A nanobody against a cupin barrel protein

The surface covered by this nanobody lay on a Cupin 2 conserved barrel domain protein from Desulfarculaceae. It took in a glycine turn between a helix and a strand, a proline-rich loop, and nearby strands bearing charged and hydrophobic side chains. All structures and effects on binding described here were computed, not measured.

Target sequence: MVKTIFDLVGRAAREGGETVLGLKDLDTHACYMLYGVLQPGEPPRLLKPGVGHEEIICVVAGSLELEHDGQKLVLQAGQAVHLVGEETWRASAPGPLEARYVAAGGHGQGGHGHGHHGHDDHDHHDH

Starting nanobody, numbered sequentially rather than by an antibody scheme: EVQLVESGGGLVQPGRSLTLSCAASGFTISDYISGWYRQAPGKQRELVAAINADGIFYADSVKGRFTISRDNAKNSIYLQMNSLRPEDTALYYCALRGPSESGDYQGTNFYWGQGTQVTVSS

Folding the sequences together gives this model.
Amino acid sequence: MVKTIFDLVGRAAREGGETVLGLKDLDTHACYMLYGVLQPGEPPRLLKPGVGHEEIICVVAGSLELEHDGQKLVLQAGQAVHLVGEETWRASAPGPLEARYVAAGGHGQGGHGHGHHGHDDHDHHDH
Amino acid sequence: EVQLVESGGGLVQPGRSLTLSCAASGFTISDYISGWYRQAPGKQRELVAAINADGIFYADSVKGRFTISRDNAKNSIYLQMNSLRPEDTALYYCALRGPSESGDYQGTNFYWGQGTQVTVSS
């Protein structure tokens, strides 16, 4: 069994400060990972899992500010937040240091809790 | 079919000016974060300037000397570089970062040009 070691730091640098390790690299839909770096004062970056996906963003260095419809969250290193589906958060580095973050995610099962109502029905004849 | 083409690089003396241009085709730049990056030999690529609807960013090393702008009608991005120094010698890349959805990311939300060389030397 051969394991590939991915250089996310170098790859993010070549890809404008963020890279995604996902289907193209891993040949799986089960999971993906982002690695990102934001400079203080950089225009906000849009972070979004996408339809049918969920992710956890964890700050690994510096601080990360997330903004959605006027709501602001500031994450310090070691803090994390859960994003679902089409949630779109504007990410920036409030400074003075660059922000480094990872995000890990995968397919969700309707990440609003709505799937509970559908699971009362175990009928599969309409396949 | 998406392309970024830089122009305007060259060899200049310290204290002179250059204007870099970047023509984009295959999409509308107003939906993107527009940026200029540079890479000197043996160094990592660094963000020099960025612009979108929310504002403009400059690296401390170029603040007051460089000006980023864009012309959405011409689908073009510019970098005016004044008071050039030998330390500004680098390959300069135009770049666009678009909205992306991480979960099904196929590697197409960030685009680079081929780069244009700027050399500042007496």
């Amino acid at each position: 069994m051969v394991k590939t070691i991915f250089d996310l730091v170098g790859r993010a640098a070549r890809e404008g400060g963020e890279t995604v390790l996902g289907l193209k690299d891993l040949d799986t839909h089960a999971c993906y990972m982002l690695y990102g770096v934001l400079q203080p004062g950089e225009p906000p970056r849009l972070l979004k899992p996408g339809v049918g996906h969920e992710e956890i963003i964890c700050v690994v260095a510096g601080s990360l500010e997330l903004e959605h419809d006027g709501q602001k969250l500031v994450l310090q290193a070691g803090q994390a937040v859960h994003l679902v589906g089409e949630e779109t958060w504007r990410a920036s580095a409030p400074g003075p240091l660059e922000a480094r973050y990872v995000a890990a995610g995968g397919h969700g099962q309707g990440g609003h809790g709505h799937g509970h109502h559908g699971h009362d029905d175990h009928d599969h004849h309409d396949h | 079919e998406v392309q970024l083409v830089e122009s305007g690089g060259g060899l200049v003396q310290p204290g002179r000016s250059l204007t870099l241009s970047c023509a984009a085709s295959g999409f509308t730049i107003s939906d993107y974060i527009s940026g200029w990056y540079r890479q000197a030999p043996g160094k990592q690529r660094e963000l020099v300037a960025a612009i979108n609807a929310d504002g403009i960013f400059y690296a401390d090393s170029v603040k007051g000397r460089f000006t980023i702008s864009r012309d959405n009608a011409k689908n073009s991005i510019y970098l005016q570089m004044n008071s050039l120094r030998p330390e500004d010698t680098a390959l300069y890349y135009c770049a666009l970062r678009g909205p992306s959805e991480s979960g099904d990311y196929q590697g197409t939300n960030f685009y680079w040009g081929q780069g244009t060389q700027v050399t500042v030397s007496s």

At the outset, the binder's CDR1 and CDR2 gathered around the target loop from Q39 to P43. CDR3 ran along target L46 to G50 and, together with framework residues, covered the turn at target G16. Each trial was compared with the template, the best design up to that point, and mutations were carried forward only when they improved on it.

Trial 1 changed R to L at position 97 of CDR3, and the predicted verdict on binding was strongly unfavorable. The arginine had formed a salt bridge with target E18 and hydrogen bonds to the backbone of target E15 and G16. A leucine side chain can do neither, which probably explains why the variant could not be placed reliably on the target.

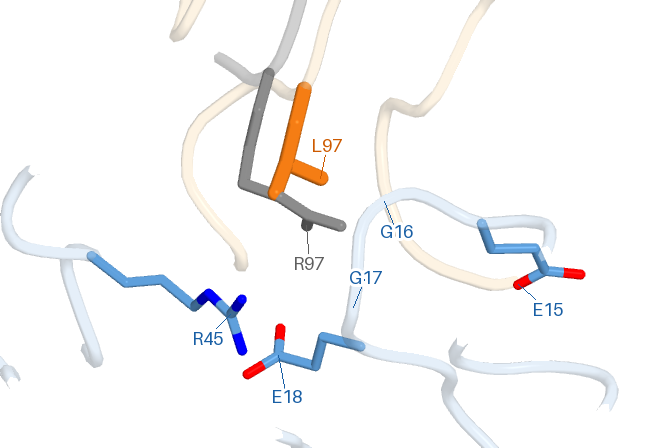
R to L at position 97, with the old side chain gray, the new one orange, and target E15, G16, G17, E18 and R45 blue. Here and below, any dashes link polar atoms that lie close in one sampled model; only those that persist from model to model count as bonds in the text.

In trial 2, S to T at position 100 of CDR3 made the predicted interaction stronger than the template's. Serine had only grazed target K48. Threonine hydrogen-bonded to target E18, packed against E18 and L47, and paired its backbone with that of target L46 and K48. Its branched side chain may have favored this strand-like arrangement, and it entered the template.

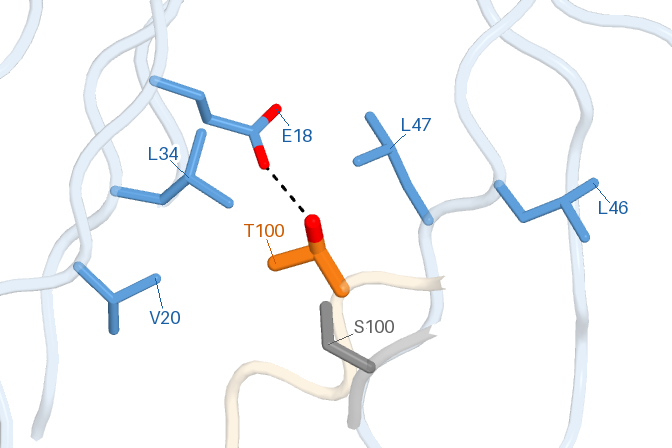
S to T at position 100, beside target E18, V20, L34, L46 and L47.

Trial 3 combined A to I at position 50 with I to Q at position 56, both in CDR2, and modelled binding dropped. I50 reached target E42 as well as P43, while position 56 stayed peripheral. Binder I33 lost its packing against target P43 and R45, and binder Y37 its hydrogen bond to target G16. Crowding at position 50 was plausible, though the mutations were not separated.

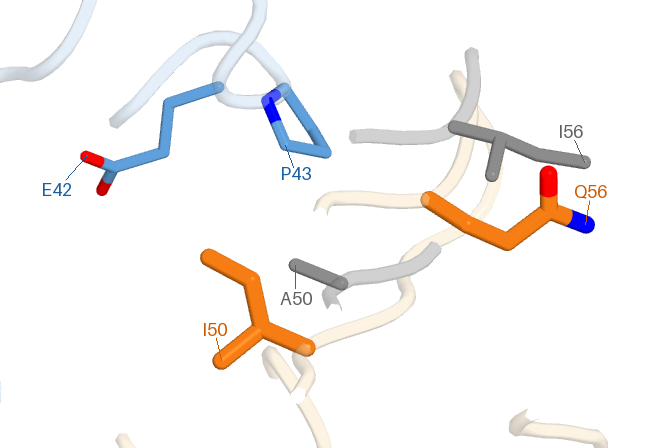
A to I at position 50 and I to Q at position 56, with target E42 and P43.

Under G to H at position 103 of CDR3, in trial 4, the computed interface became much weaker. The glycine backbone had hydrogen-bonded to target P49 and H53, whereas histidine found no lasting contact, and binder T100 lost its packing too. The loop probably needed glycine's small size or flexibility to lie so close to the target.

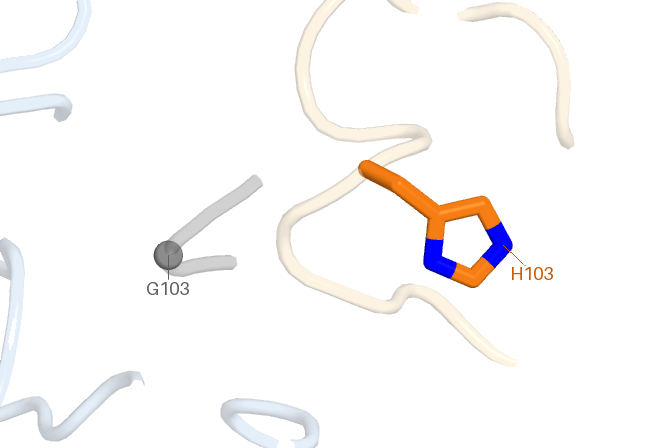
G to H at position 103, with the old binder laid onto the new pose.

Trial 5 paired A to I at position 50 with N to I at position 52, and predicted binding worsened sharply. Both original CDR2 residues had rested against target P43, and the variant had no dependable binding geometry. Two branched side chains may have left too little room for the proline, but their shares of the loss were unresolved.

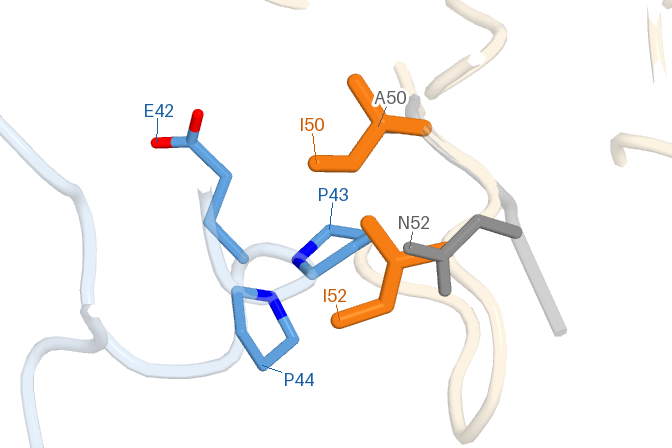
A to I at position 50 and N to I at position 52, laid onto the earlier pose beside target E42, P43 and P44.

For F to Y at position 110 of CDR3, in trial 6, the computed verdict was strongly unfavorable. Either ring packed against target E15 and G16, although binder I33 lost contact with target R45. These contacts did not explain so large a cost for one hydroxyl.

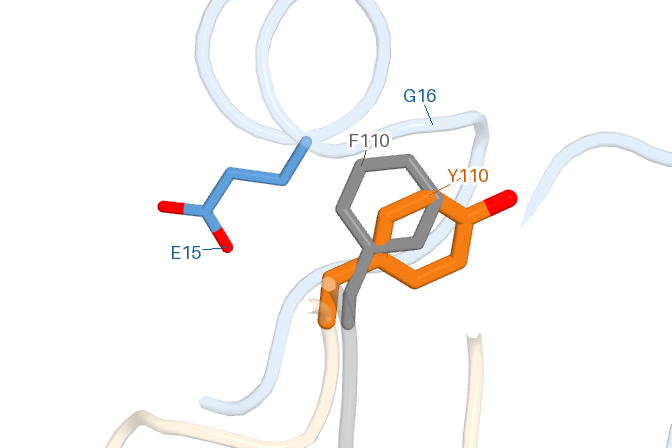
F to Y at position 110, next to target E15 and G16.

In trial 7, T to L at position 100 weakened the predicted interaction relative to the template. Leucine reached target V20 but gave up the hydrogen bond to E18 and the backbone pairing with L46 and K48. Binder P99 also came away from target L46. The new hydrophobic contact apparently could not replace the close fit along the strand.

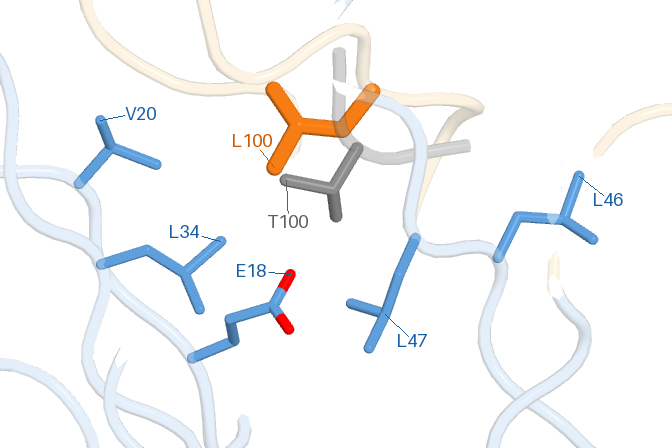
T to L at position 100, among target E18, V20, L34, L46 and L47.

Given Y to R at position 105 of CDR3, in trial 8, modelled binding fell. Tyrosine had lain against target V20, but arginine settled on no partner, and binder I33 lost target P43 and R45. A flexible, charged side chain was probably a poorer match than a ring for this nonpolar spot.

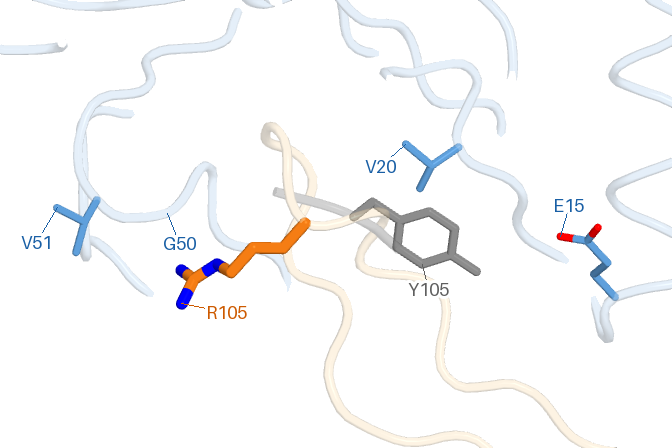
Y to R at position 105, with target E15, V20, G50 and V51.

Under A to V at position 50, in trial 9, the predicted interface became weaker. Valine still touched target P43, and binder D54 gained target P44, but binder I33 lost target P43 and R45, and framework L47 lost target E42. This single mutation suggested that even modest bulk here displaced neighboring contacts, in keeping with both isoleucine variants.

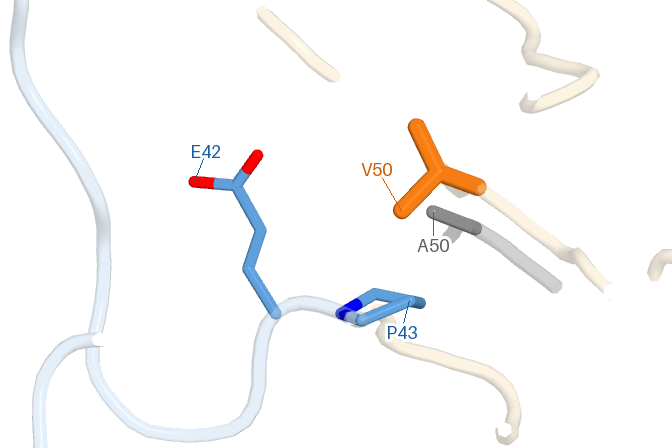
A to V at position 50, beside target E42 and P43.

Trial 10 changed G to V at position 55 of CDR2, and predicted binding improved greatly. Glycine had scarcely reached target P43, whereas valine packed against it. Covering the nonpolar proline ring seemingly outweighed the loss of a salt bridge from binder D54 to target R90 and a hydrogen bond from binder S102 to target E55. V55 joined T100 in the template.

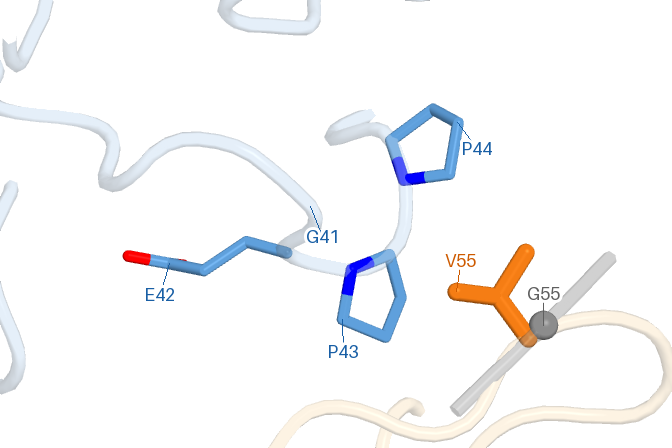
G to V at position 55, with target G41, E42, P43 and P44.

For T to N at position 100, in trial 11, the modelled verdict was strongly unfavorable. Asparagine kept a hydrogen bond to target E18 but lost threonine's packing and backbone pairing, and binder W112 lost a hydrogen bond to the backbone of target R14. Polarity alone thus seemed insufficient without threonine's compact, branched shape.

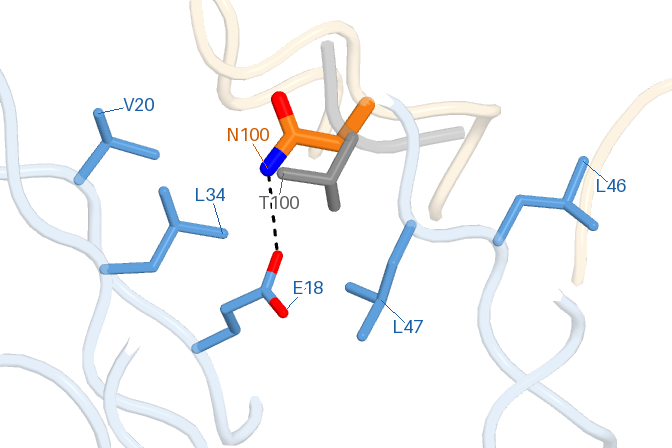
T to N at position 100, near target E18, V20, L34, L46 and L47.

In trial 12, F to Y at position 57 of CDR2 and Q to G at position 106 of CDR3 together strengthened the predicted interaction. Tyrosine covered target Q39, G41 and E42 as phenylalanine had, while G106 gave up marginal contact with target L23 and K24. Binder D104 gained hydrogen bonds to target H53 and H107, and binder S102 regained target E55, although other contacts went, including binder Y105 on target V20. Glycine may have let CDR3 resettle, but neither mutation could be credited alone. Both passed into the template.

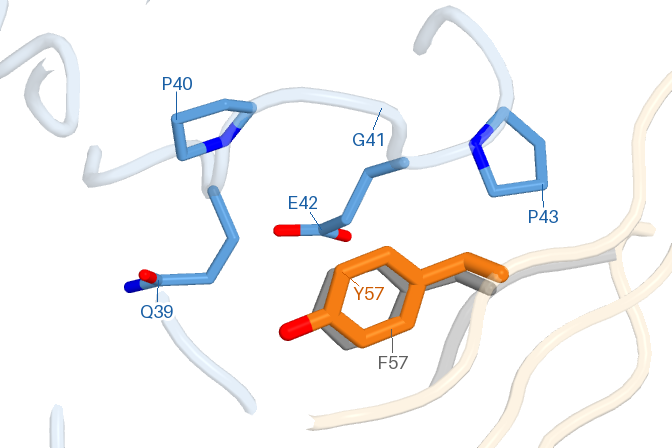
F to Y at position 57, alongside target Q39 to P43.

Given Y to S at position 57, in trial 13, computed binding dropped steeply. Serine left the ring's site on target Q39, G41 and E42 and instead hydrogen-bonded to the backbone of P44. The binder shifted, and its D104 lost hydrogen bonds to target H53 and H107, suggesting that the ring had helped orient the whole nanobody.

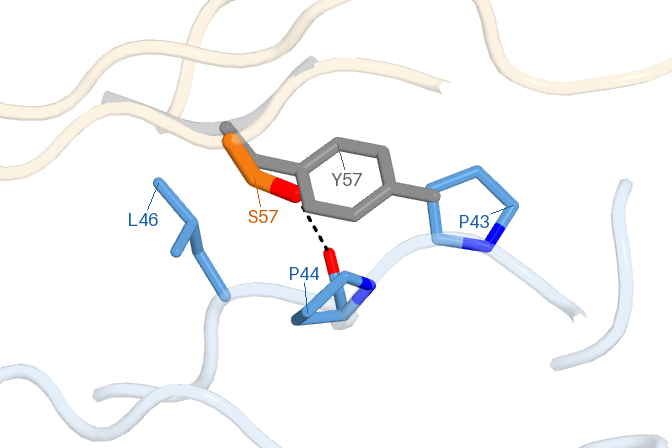
Y to S at position 57, with the old binder laid onto the new pose near target P43, P44 and L46.

Under Y to R at position 57, in trial 14, the predicted interface became far weaker. The template's ring had lain across the target loop, but no trustworthy placement emerged for the variant. Although target E42 offered an opposite charge, arginine apparently could not substitute for an aromatic face.

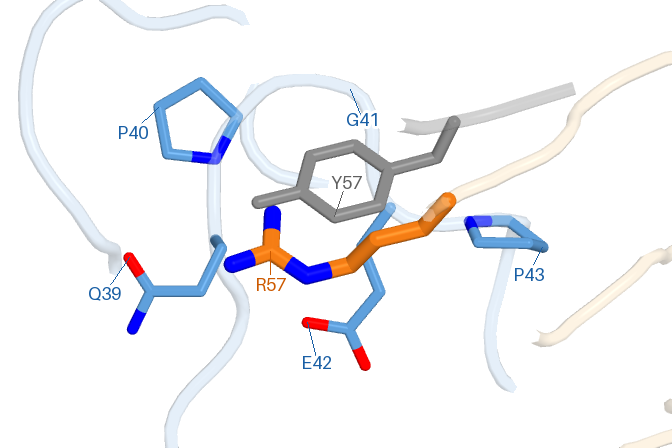
Y to R at position 57, with target Q39 to P43.

Trial 15 repeated F to Y at position 110 on the current template, and predicted binding worsened greatly. The ring remained on target E15 and G16, but binder Y105 lost target L23 and H29, and binder T108 lost target T19. The hydroxyl seemed poorly tolerated in both backgrounds, although the contacts revealed no shared cause.

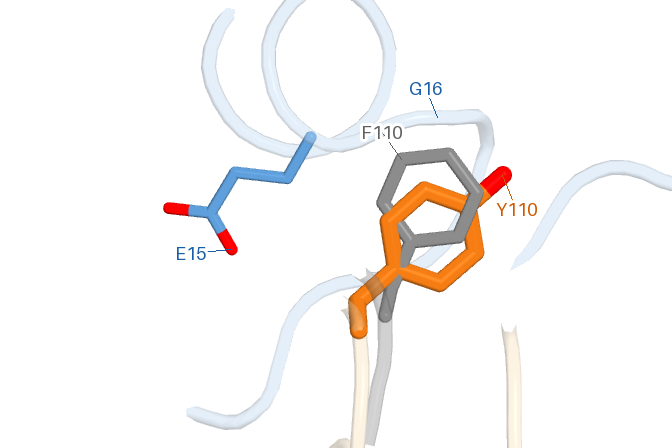
F to Y at position 110, beside target E15 and G16.

Trial 16 combined I to V at position 33 of CDR1 with D to E at position 104 of CDR3, and the computed verdict was unfavorable. V33 still met target P43. Aspartate had fitted among target L23, H29, H53 and H107, whereas glutamate merely brushed V20. The binder shifted, and its R97 traded a salt bridge with target E18 for one with E42. The longer acid may have fitted the histidines poorly, though its effect was not isolated.

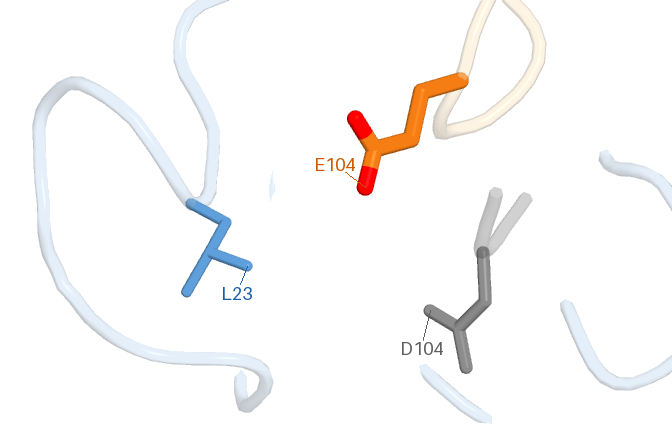
D to E at position 104, with the old binder laid onto the new pose near target L23.

The best design overall came from trial 12 and was predicted to bind far better than the start, with a confidently modelled interface. It carried S to T at position 100, G to V at position 55, F to Y at position 57 and Q to G at position 106.

Final sequence: EVQLVESGGGLVQPGRSLTLSCAASGFTISDYISGWYRQAPGKQRELVAAINADVIYYADSVKGRFTISRDNAKNSIYLQMNSLRPEDTALYYCALRGPTESGDYGGTNFYWGQGTQVTVSS

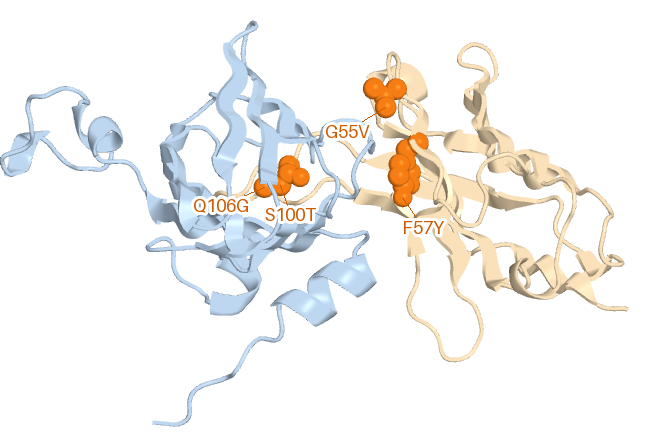
The whole final complex, with the target pale blue, the binder pale orange and side chains that differ from the start as orange spheres.

At the target's proline-rich loop, the predictions favored a binder that enclosed P43 with I33, N52, a small A50 and a nonpolar V55, and laid an aromatic residue 57 across the loop. In CDR3 they favored R97 and T100 to engage target E18, with T100 also pairing along the target strand, and G103 for close backbone contact. Binder Y105 and F110 supplied ring packing, and on less direct evidence the short acid D104 suited the target's histidines. They disfavored added bulk at binder positions 50 and 103, loss of the ring at 57 or 105, leucine at 97, leucine or asparagine at 100, and a hydroxyl on the ring at 110.